# Minibinder against the Nostoc DUF3368 domain-containing protein

Target, possibly one domain of the full protein: MQIVLNSSPLIFLAKLSYLNQFIEYPDDFYIPQSVAEEISAKSDPASQTIQTLINTGKLQVRTSSLKTLLNSLNQRLGKGESEAIALGIELNADYILLDDSTARREAKRLGLSIKGTLAVIKKL

Starting binder, 63 residues: MTEKEIEKKIYEILYKTFGLSKEKPKKILDVAKNNVSLEESEDGGYIITLNKFKLFFDEDDSF

This is the structural model for those sequences.
């Protein structure tokens, strides 16, 4: 499957030490460029774990080219959430990991499949 | 409700309602430390705040 992660689910799974286990599934995992930039500005153990996964190619960093959609979404959502939704459309992702209720409603309105962090934790 | 009472209710929701194995609710609450809250969503389900993380729970959100 193709899966897009926003920063909050990514960081929380890393803090729980579940991120490495999740990434071992035979799926393709993508994060927005803005999320990767947010992680690079931090030095805590969770951020270091995520940076290692980026550097080894297990988390694939992408930028969306859907500028009109991004501009519209950024009026209501954070940059990371807007890029995750836009990437979800652009990549035809099987689901997007989003926890913010506004971001989840917007993704559903656009016909995207979404999962929360708790659904991933239950799967593991 | 006290913080401990809120944590117990969150634990019960995660364990009984969402069906997480016993150690997972404890790990989640340990990451939350002292800043927990629980509220019902307009859309049905719960919003669980764990420190600075807001986690949405809906029974339909399962894999």
């Amino acid at each position: 499957m193709q899966i897009v992660l926003n920063s909050s689910p990514l960081i929380f799974l890393a803090k729980l030490s579940y991120l490495n286990q999740f990434i071992e599934y035979p799926d393709d995992f993508y994060i927005p460029q803005s999320v990767a930039e947010e992680i690079s500005a931090k030095s805590d153990p969770a951020s270091q774990t995520i940076q290692t996964l980026i550097n080894t190619g297990k988390l694939q960093v992408r930028t969306s080219s859907l500028k009109t959609l991004l501009n519209s979404l950024n009026q209501r959502l954070g940059k990371g959430e807007s890029e995750a939704i836009a990437l979800g459309i652009e990549l035809n992702a099987d689901y997007i990991l989003l926890d913010d209720s506004t971001a989840r409603r917007e993704a559903k309105r656009l016909g995207l499949s979404i999962k929360g962090t708790l659904a991933v934790i239950k799967k593991l | 409700m006290t913080e401990k009472e809120i944590e117990k209710k969150i634990y019960e929701i995660l364990y009984k309602t969402f069906g997480l194995s016993k150690e997972k609710p404890k790990k989640i609450l340990d990451v939350a430390k002292n800043n927990v809250s629980l509220e019902e969503s307009e859309d049905g389900g719960y919003i669980i705040t764990l420190n600075k993380f807001k986690l949405f729970f809906d029974e339909d959100d399962s894999f």

Everything said here about structure and binding is a plausible estimate from a structure prediction model; nothing has been measured.

## The site

The target offers a greasy patch ringed by positive charge. Its Ile11, Phe12 and Leu16 lie on one helix, and its Leu118, Ala119 and Ile121 on another. Around them sit the target's Lys15, Arg104, Arg105, Lys115, Lys122 and Lys123.

In the starting binder, Leu14 and Phe18 of helix 1 cover the target's Leu118. Ile28 and Val31 of helix 2, with Leu50, Phe53 and Leu55 of the strands, gather around the target's Phe12. At the binder's C-terminal end, Asp61 pairs with the target's Arg104, and Phe63 nestles among Tyr95, Lys115, Ala119, Val120 and Lys123. This is the first working design, and each candidate below is compared with the working design of its moment.

## Helix 1, helix 2 and the third strand

The first candidate combines Phe18 to Tyr in helix 1 with Lys54 to Leu and Leu55 to Val in strand 3. With these changes in place, predicted binding to the target is about the same as for the working design, which stays as it was. Tyr18 still packs against the target's Leu118 and Lys122 and keeps its backbone hydrogen bond to Lys122, but loses Ala119. Val55 gives up the target's Phe12 and Leu118, probably because it is shorter than leucine. Residue 54 is marginal before and after.

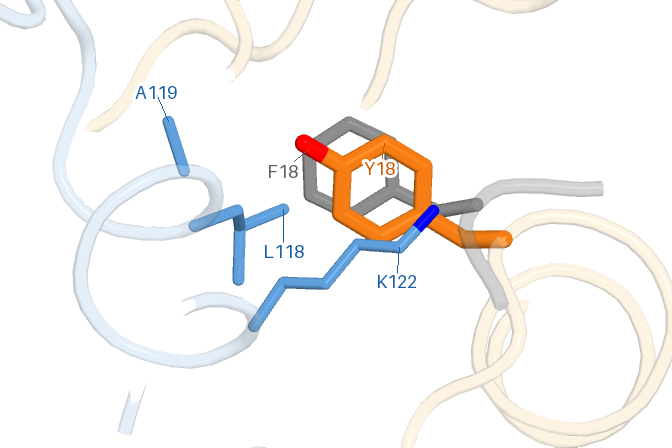
Close-up of Phe18 to Tyr, with the old side chain in gray, the new one in orange and the target's Leu118, Ala119 and Lys122 in blue. The close-ups each come from a single predicted structure, whose polar contacts are dashed; the description keeps to bonds found in a majority of the models.

The next candidate carries Ile28 to Leu in helix 2, plus Phe53 to Pro and Phe56 to Tyr in strand 3. Our calculations indicate that this set disfavors complex formation with the target, so none of it is kept. Ile28 had touched the target's Phe12, Leu16 and Ile121, Phe53 had covered Ile11, Phe12 and Lys15, and Phe56 had leaned on Arg104. The new complex is not modelled clearly enough to read its contacts. Proline's smaller side chain probably covers less of the target's Phe12 than phenylalanine does, though the three changes cannot be separated.

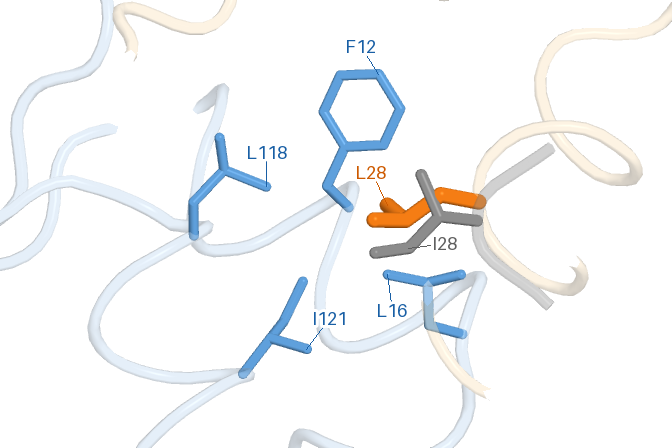
Close-up of Ile28 to Leu, with the target's Phe12, Leu16, Leu118 and Ile121.

Another candidate has Phe18 to Trp in helix 1, with Lys24 to Leu and Lys27 to Val in helix 2. This variant of the binder is predicted to lose affinity, and the working design stands. Before the change, the side chains of Lys24 and Lys27 hydrogen-bond to the target's backbone at Ile121 and Leu16. Leucine and valine cannot do that, which may account for part of the loss. Where the new side chains settle is uncertain.

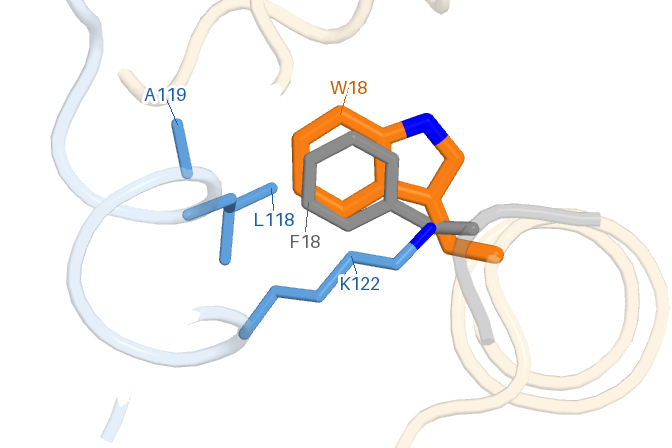
Close-up of Phe18 to Trp, with the target's Leu118, Ala119 and Lys122.

## Loops, strand 3 and the C-terminal end

Here a single change, Asn34 to Glu, falls in a loop. With it, the predicted hold of the binder on the target is unchanged, and the working design keeps its asparagine. Neither side chain has a lasting contact with the target, so the added negative charge probably sits too far away to matter.

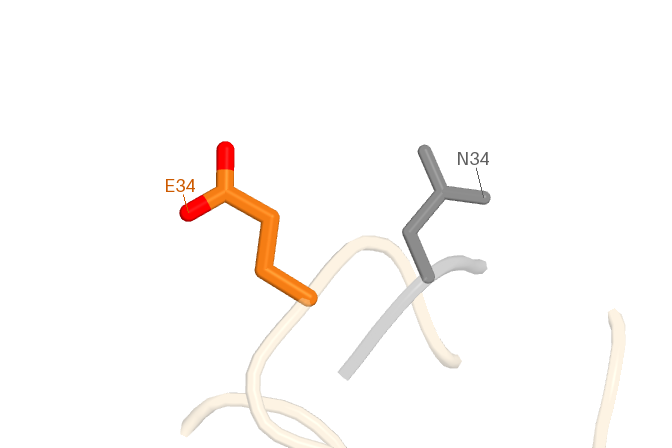
Close-up of Asn34 to Glu, with no target residue near enough to be drawn.

This candidate joins Leu20 to Val in a loop, Leu55 to Glu in strand 3 and Asp61 to Trp near the C-terminus. After these changes, the binder is expected to show a loss in affinity relative to the working design, which is retained. Leu55 had packed on the target's Phe12 and Leu118, Leu20 on Ile121 and Lys122, while Asp61 had paired with Arg104. A charged glutamate is likely a poor neighbor for Phe12 and Leu118, but the blame may be shared, and the new contacts cannot be read.

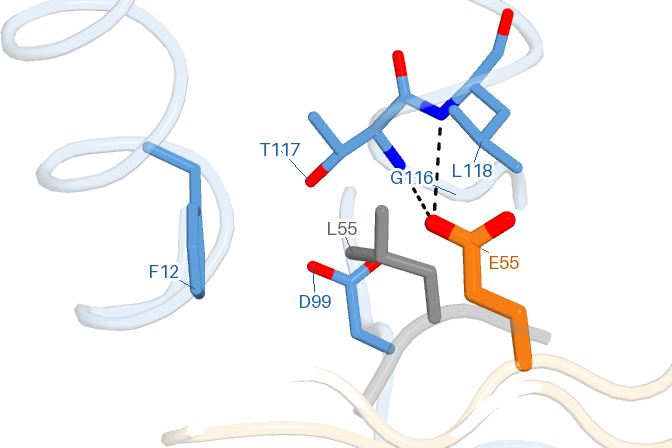
Close-up of Leu55 to Glu, with the target's Phe12, Asp99, Gly116, Thr117 and Leu118.

Next come Phe18 to Asn in helix 1, Phe56 to Trp in strand 3 and Phe63 to Ile at the C-terminus. With all three in place, binding to the target is predicted to be weaker than for the working design, and they are dropped. Phe18 had rested on the target's Leu118, Ala119 and Lys122. Polar asparagine probably suits that greasy surface less well. The model does not settle on a pose, so the parts played by Trp56 and Ile63 stay open.

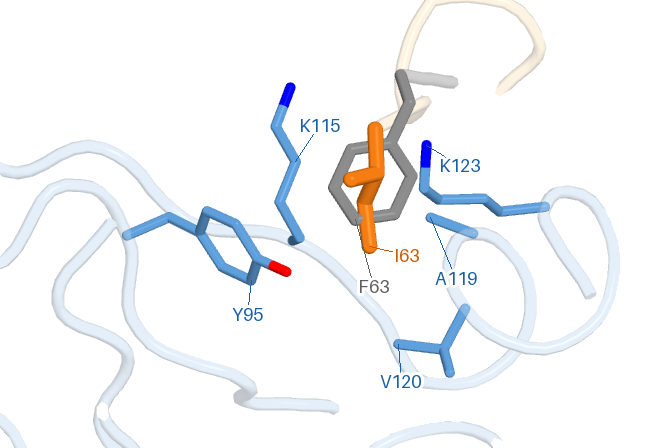
Close-up of Phe63 to Ile, with the target's Tyr95, Lys115, Ala119, Val120 and Lys123.

## Behind helix 1

Ile13 to Leu is the only change in this candidate, at a helix 1 position without a steady target contact. Our calculations indicate that it strongly favors complex formation with the target, and it becomes part of the working design. Leu13 does not touch the target either. Elsewhere, the binder's Lys24 gains a hydrogen bond to the backbone of the target's Leu124, Leu55 reaches Thr117 and Phe56 reaches Asp99, while Ile28 lets go of Phe12 and Leu16. These shifts do not clearly explain so large an effect. Leucine's different shape may alter packing within the binder.

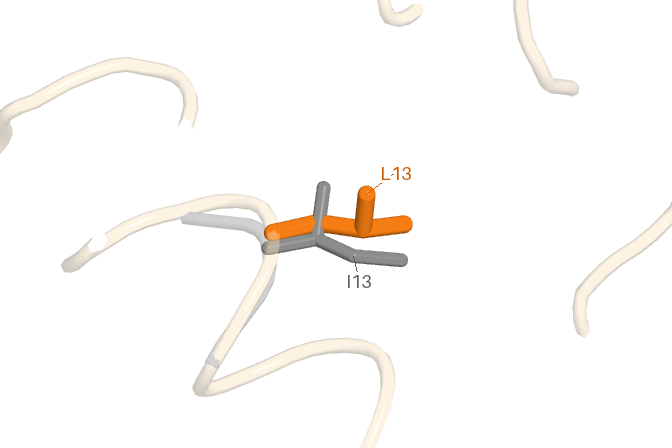
Close-up of Ile13 to Leu, with no target residue near enough to be drawn.

## The C-terminal end and its neighbors

This candidate has Thr17 to Asn in helix 1, Phe56 to Tyr in strand 3 and Phe63 to Leu at the C-terminus. The variant is predicted to gain affinity, and all three changes are carried forward. Leu63 keeps all five of phenylalanine's partners, so a smaller greasy side chain seems to suit this pocket. Tyr56 stays against the target's Asp99 and Arg104, and its backbone now hydrogen-bonds to Asp99. Residue 17 touches nothing steadily, and the binder's Asp61 loses its salt bridge with Arg104. Which change helps most is unknown.

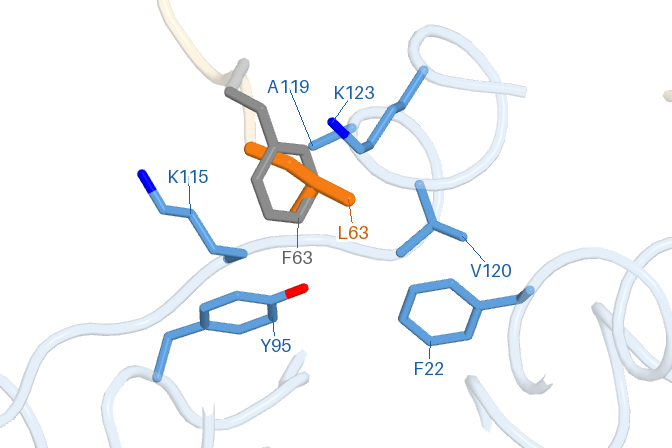
Close-up of Phe63 to Leu, with the target's Phe22, Tyr95, Lys115, Ala119, Val120 and Lys123.

Pro25 to Val in helix 2 is combined here with Asp61 to Glu and Ser62 to Thr near the C-terminus. With the three together, the predicted hold of the binder on the target tightens, and the working design takes them on. Glu61 forms a salt bridge with the target's Arg104, perhaps because its side chain is longer than aspartate's, and keeps the hydrogen bond to the backbone of Gly116. Thr62 retains its backbone hydrogen bond to Lys115 and adds packing on Lys122. Residue 25 has no steady contact, and the gain cannot be divided among the three.

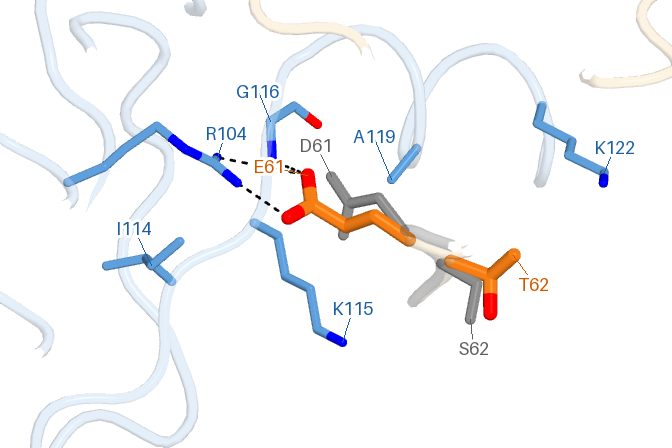
Close-up of Asp61 to Glu and Ser62 to Thr, with the target's Arg104, Ile114, Lys115, Gly116, Ala119 and Lys122.

## Helix 1, helix 2 and the strands

Phe18 to Tyr appears again, now with Glu40 to Pro in strand 1 and Gly45 to Arg in strand 2. After these changes, the binder is expected to show parity in affinity with the working design, which does not change. Tyr18 holds the target's Leu118 and Lys122 as phenylalanine did, and its side chain adds a hydrogen bond to the backbone of Ala119. Meanwhile the binder's Asp43 loses its salt bridge with Arg105, which may offset that bond. Residues 40 and 45 make no steady contact.

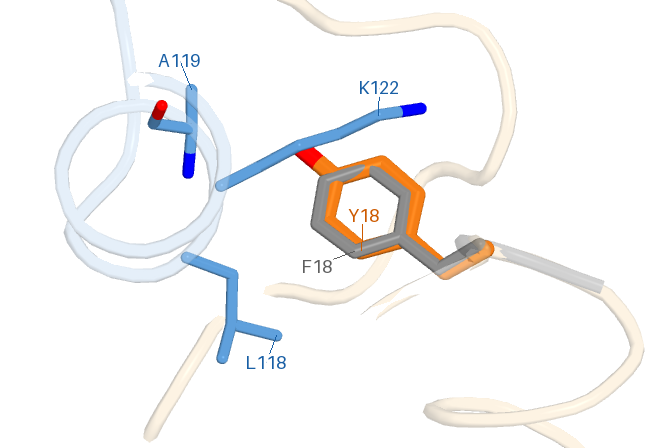
Close-up of Phe18 to Tyr on the current working design, with the target's Leu118, Ala119 and Lys122.

The next set is Lys27 to Ser in helix 2, Leu50 to Val in strand 2 and Phe57 to Lys in strand 3. With it in place, binding to the target is predicted to be far weaker than for the working design, so it is set aside. Ser27 finds a hydrogen bond to the target's Tyr18 but loses the one to the backbone of Leu16. Val50 still packs on Phe12. Lys57 all but leaves Leu118, where a charged side chain is probably less welcome than phenylalanine. The binder's Asp43 also loses its salt bridge with Arg105.

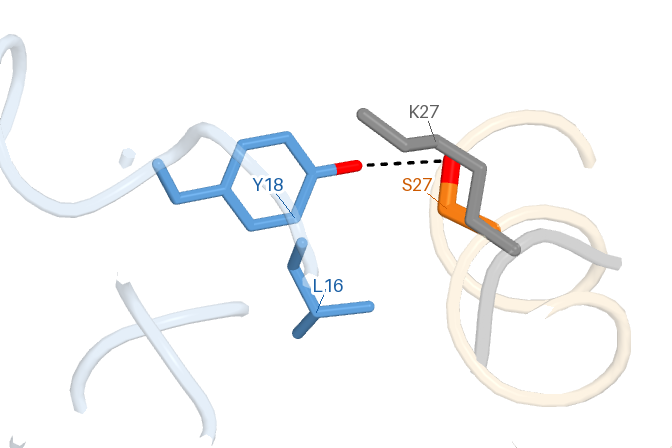
Close-up of Lys27 to Ser, with the target's Leu16 and Tyr18.

Here Leu20 to Asp in a loop meets Ile47 to Ser in strand 2 and Phe53 to Val in strand 3. Our calculations indicate that the trio strongly disfavors complex formation with the target, and the working design remains in force. Phe53 had spanned the target's Ile11, Phe12 and Lys15, and Leu20 had packed on Lys122, while Ile47 was peripheral. Valine is probably too small to cover what phenylalanine covered. No reliable contacts emerge for the new side chains.

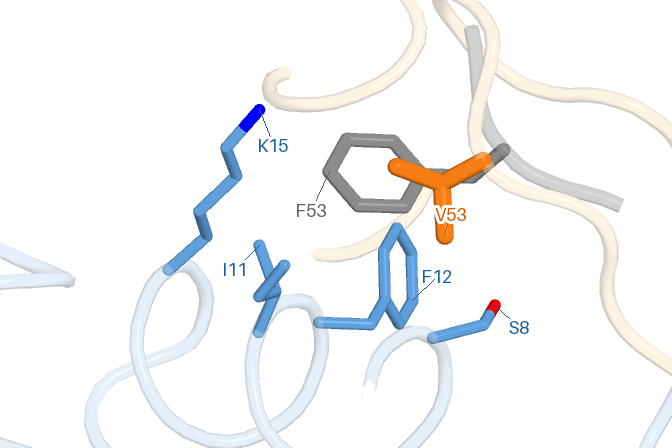
Close-up of Phe53 to Val, with the target's Ser8, Ile11, Phe12 and Lys15.

## Strand 3, the C-terminus and the two helices

This candidate brings Phe53 to Leu and Leu55 to Met in strand 3, and Leu63 to Pro at the C-terminus. The variant is predicted to lose a great deal of affinity, and nothing is carried over. Leu53 keeps the target's Ile11 and Phe12 but loses Lys15, while Met55 keeps every partner. Pro63 gains a backbone hydrogen bond to Lys115 yet no longer packs on Tyr95, Ala119 or Val120, perhaps because its side chain is more compact than leucine's.

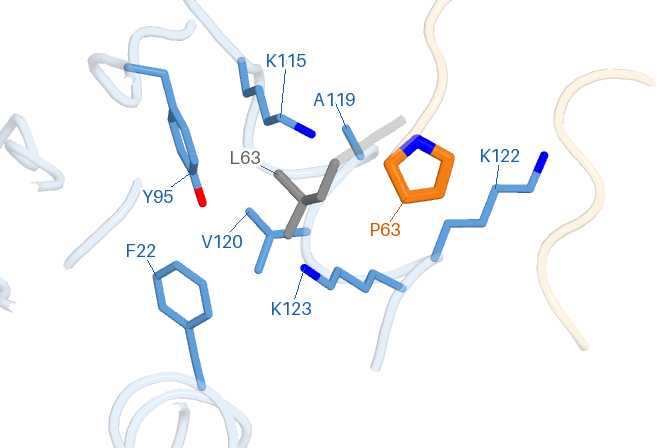
Close-up of Leu63 to Pro, with the target's Phe22, Tyr95, Lys115, Ala119, Val120, Lys122 and Lys123.

Phe18 to Ile in helix 1, Ile28 to Leu in helix 2 and Asp43 to Ile in a loop make up the next candidate. With these changes, the predicted hold of the binder on the target loosens greatly, and the working design is kept. Ile18 retains only the backbone hydrogen bond to Lys122. Leu28 actually gains the target's Phe12 and Leu16, so added contacts there do not rescue the set. Ile43 still packs on Arg105 but, being uncharged, cannot form the salt bridge, a likely part of the loss.

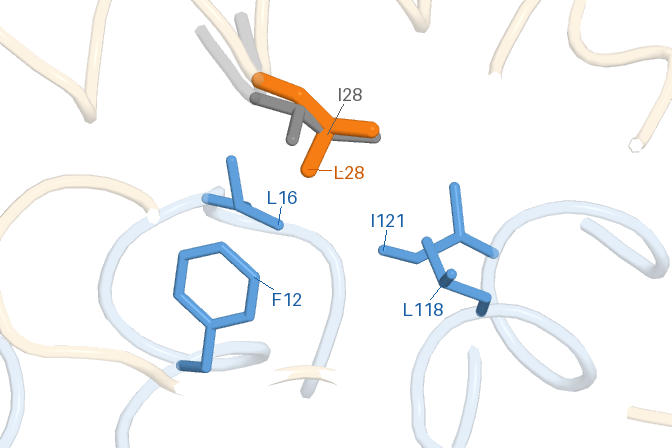
Close-up of Ile28 to Leu on the current working design, with the target's Phe12, Leu16, Leu118 and Ile121.

Now Phe18 to Val in helix 1 joins Lys27 to Pro in helix 2 and Ser41 to Asp in strand 1. After these changes, the binder is expected to show a large loss in affinity relative to the working design, which persists. Val18 still touches the target's Leu118 but no longer packs on Lys122. Pro27 loses the hydrogen bond to the backbone of Leu16, plausibly because its side chain has no group to make one. Asp41 comes only loosely near Ser101 and Arg105.

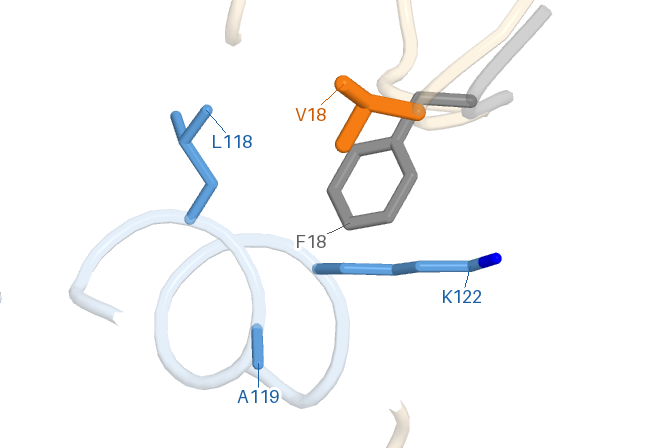
Close-up of Phe18 to Val, with the target's Leu118, Ala119 and Lys122.

## Helix 1, the strands and the loops

Ile6 to Ala, in helix 1, stands alone in this candidate. With the change in place, binding to the target is predicted to be about the same as for the working design, where isoleucine stays. Neither side chain steadily meets the target, which fits the lack of effect.

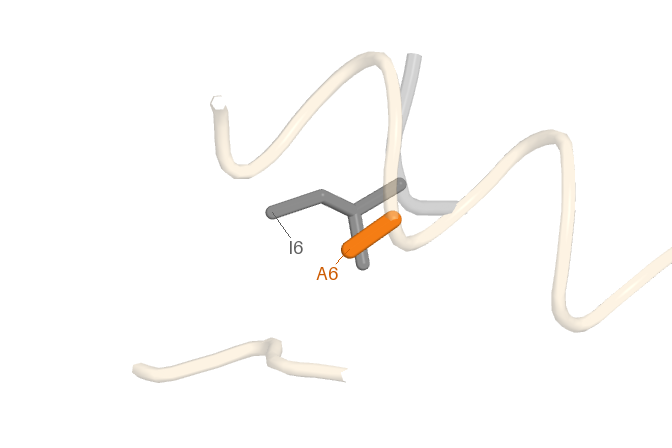
Close-up of Ile6 to Ala, with no target residue near enough to be drawn.

The following candidate carries Leu20 to Ala in a loop, Leu50 to Phe in strand 2 and Lys54 to Ile in strand 3. Our calculations indicate that the combination strongly disfavors complex formation with the target, and it is not adopted. Leu20 had packed on the target's Lys122 and Leu50 on Phe12, with Lys54 only grazing Ser8 and Asp99. Alanine probably offers Lys122 too little surface, but the new pose is too uncertain to apportion the loss.

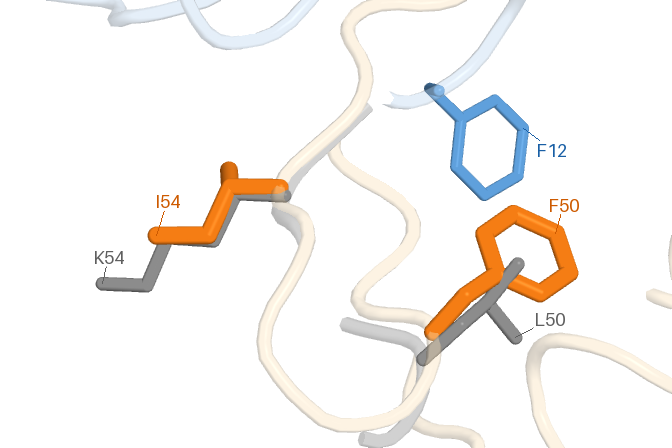
Close-up of Lys54 to Ile and Leu50 to Phe, with the target's Phe12.

The last candidate has Leu20 to Asp and Asp43 to Tyr in loops, with Leu63 to Asn at the C-terminus. This variant is predicted to lose much of its affinity, and the working design is unchanged. Asn63 swaps all of leucine's packing for one hydrogen bond to the target's Lys122, probably because it is polar. Asp20 has no steady contact. Tyr43 hydrogen-bonds to Arg105 in place of the salt bridge. The binder's Leu14 also leaves Leu118.

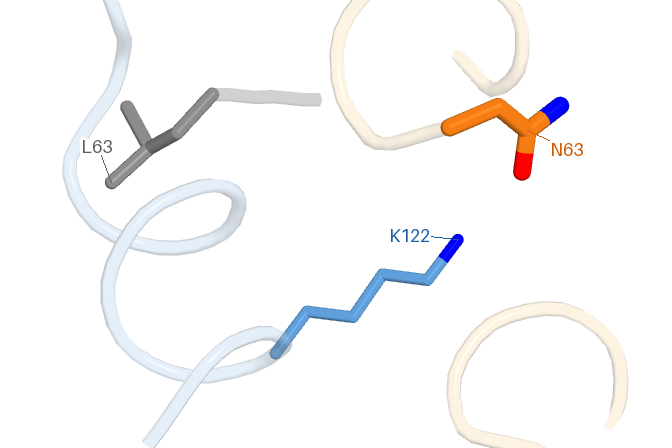
Close-up of Leu63 to Asn, with the old binder laid onto the new pose and the target's Lys122.

## The final design

The best design is the working design with Ile13 to Leu, Thr17 to Asn, Pro25 to Val, Phe56 to Tyr, Asp61 to Glu, Ser62 to Thr and Phe63 to Leu. It is predicted to bind far better than the start.

Final binder: MTEKEIEKKIYELLYKNFGLSKEKVKKILDVAKNNVSLEESEDGGYIITLNKFKLYFDEDETL

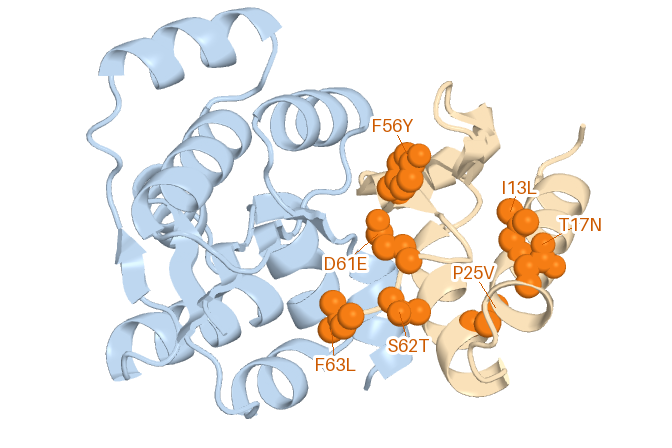
The whole final complex, with the target in pale blue, the binder in pale orange and the side chains that differ from the start as orange spheres.

## What this target wants from a binder

The predictions favor a greasy core. Phenylalanine or tyrosine at binder position 18 serves equally well against the target's Leu118 and Lys122, whereas sets with Trp, Asn, Ile or Val there all fare worse. Phe53, over the target's Ile11, Phe12 and Lys15, is best left alone, as are Leu20 and Leu50, though every test of these three came with other changes. Position 55 tolerates valine in one neutral set, while glutamate appears only in a losing one.

Around the core, the predictions favor keeping Lys24 and Lys27, whose side chains reach the target's backbone, and acidic residues at 43 and 61 facing Arg105 and Arg104. At position 63, leucine fits the pocket in a winning set; isoleucine, proline and asparagine appear only in losing ones. The clearest single result is leucine at position 13, which helps greatly without touching the target, so residues behind the interface deserve attention too.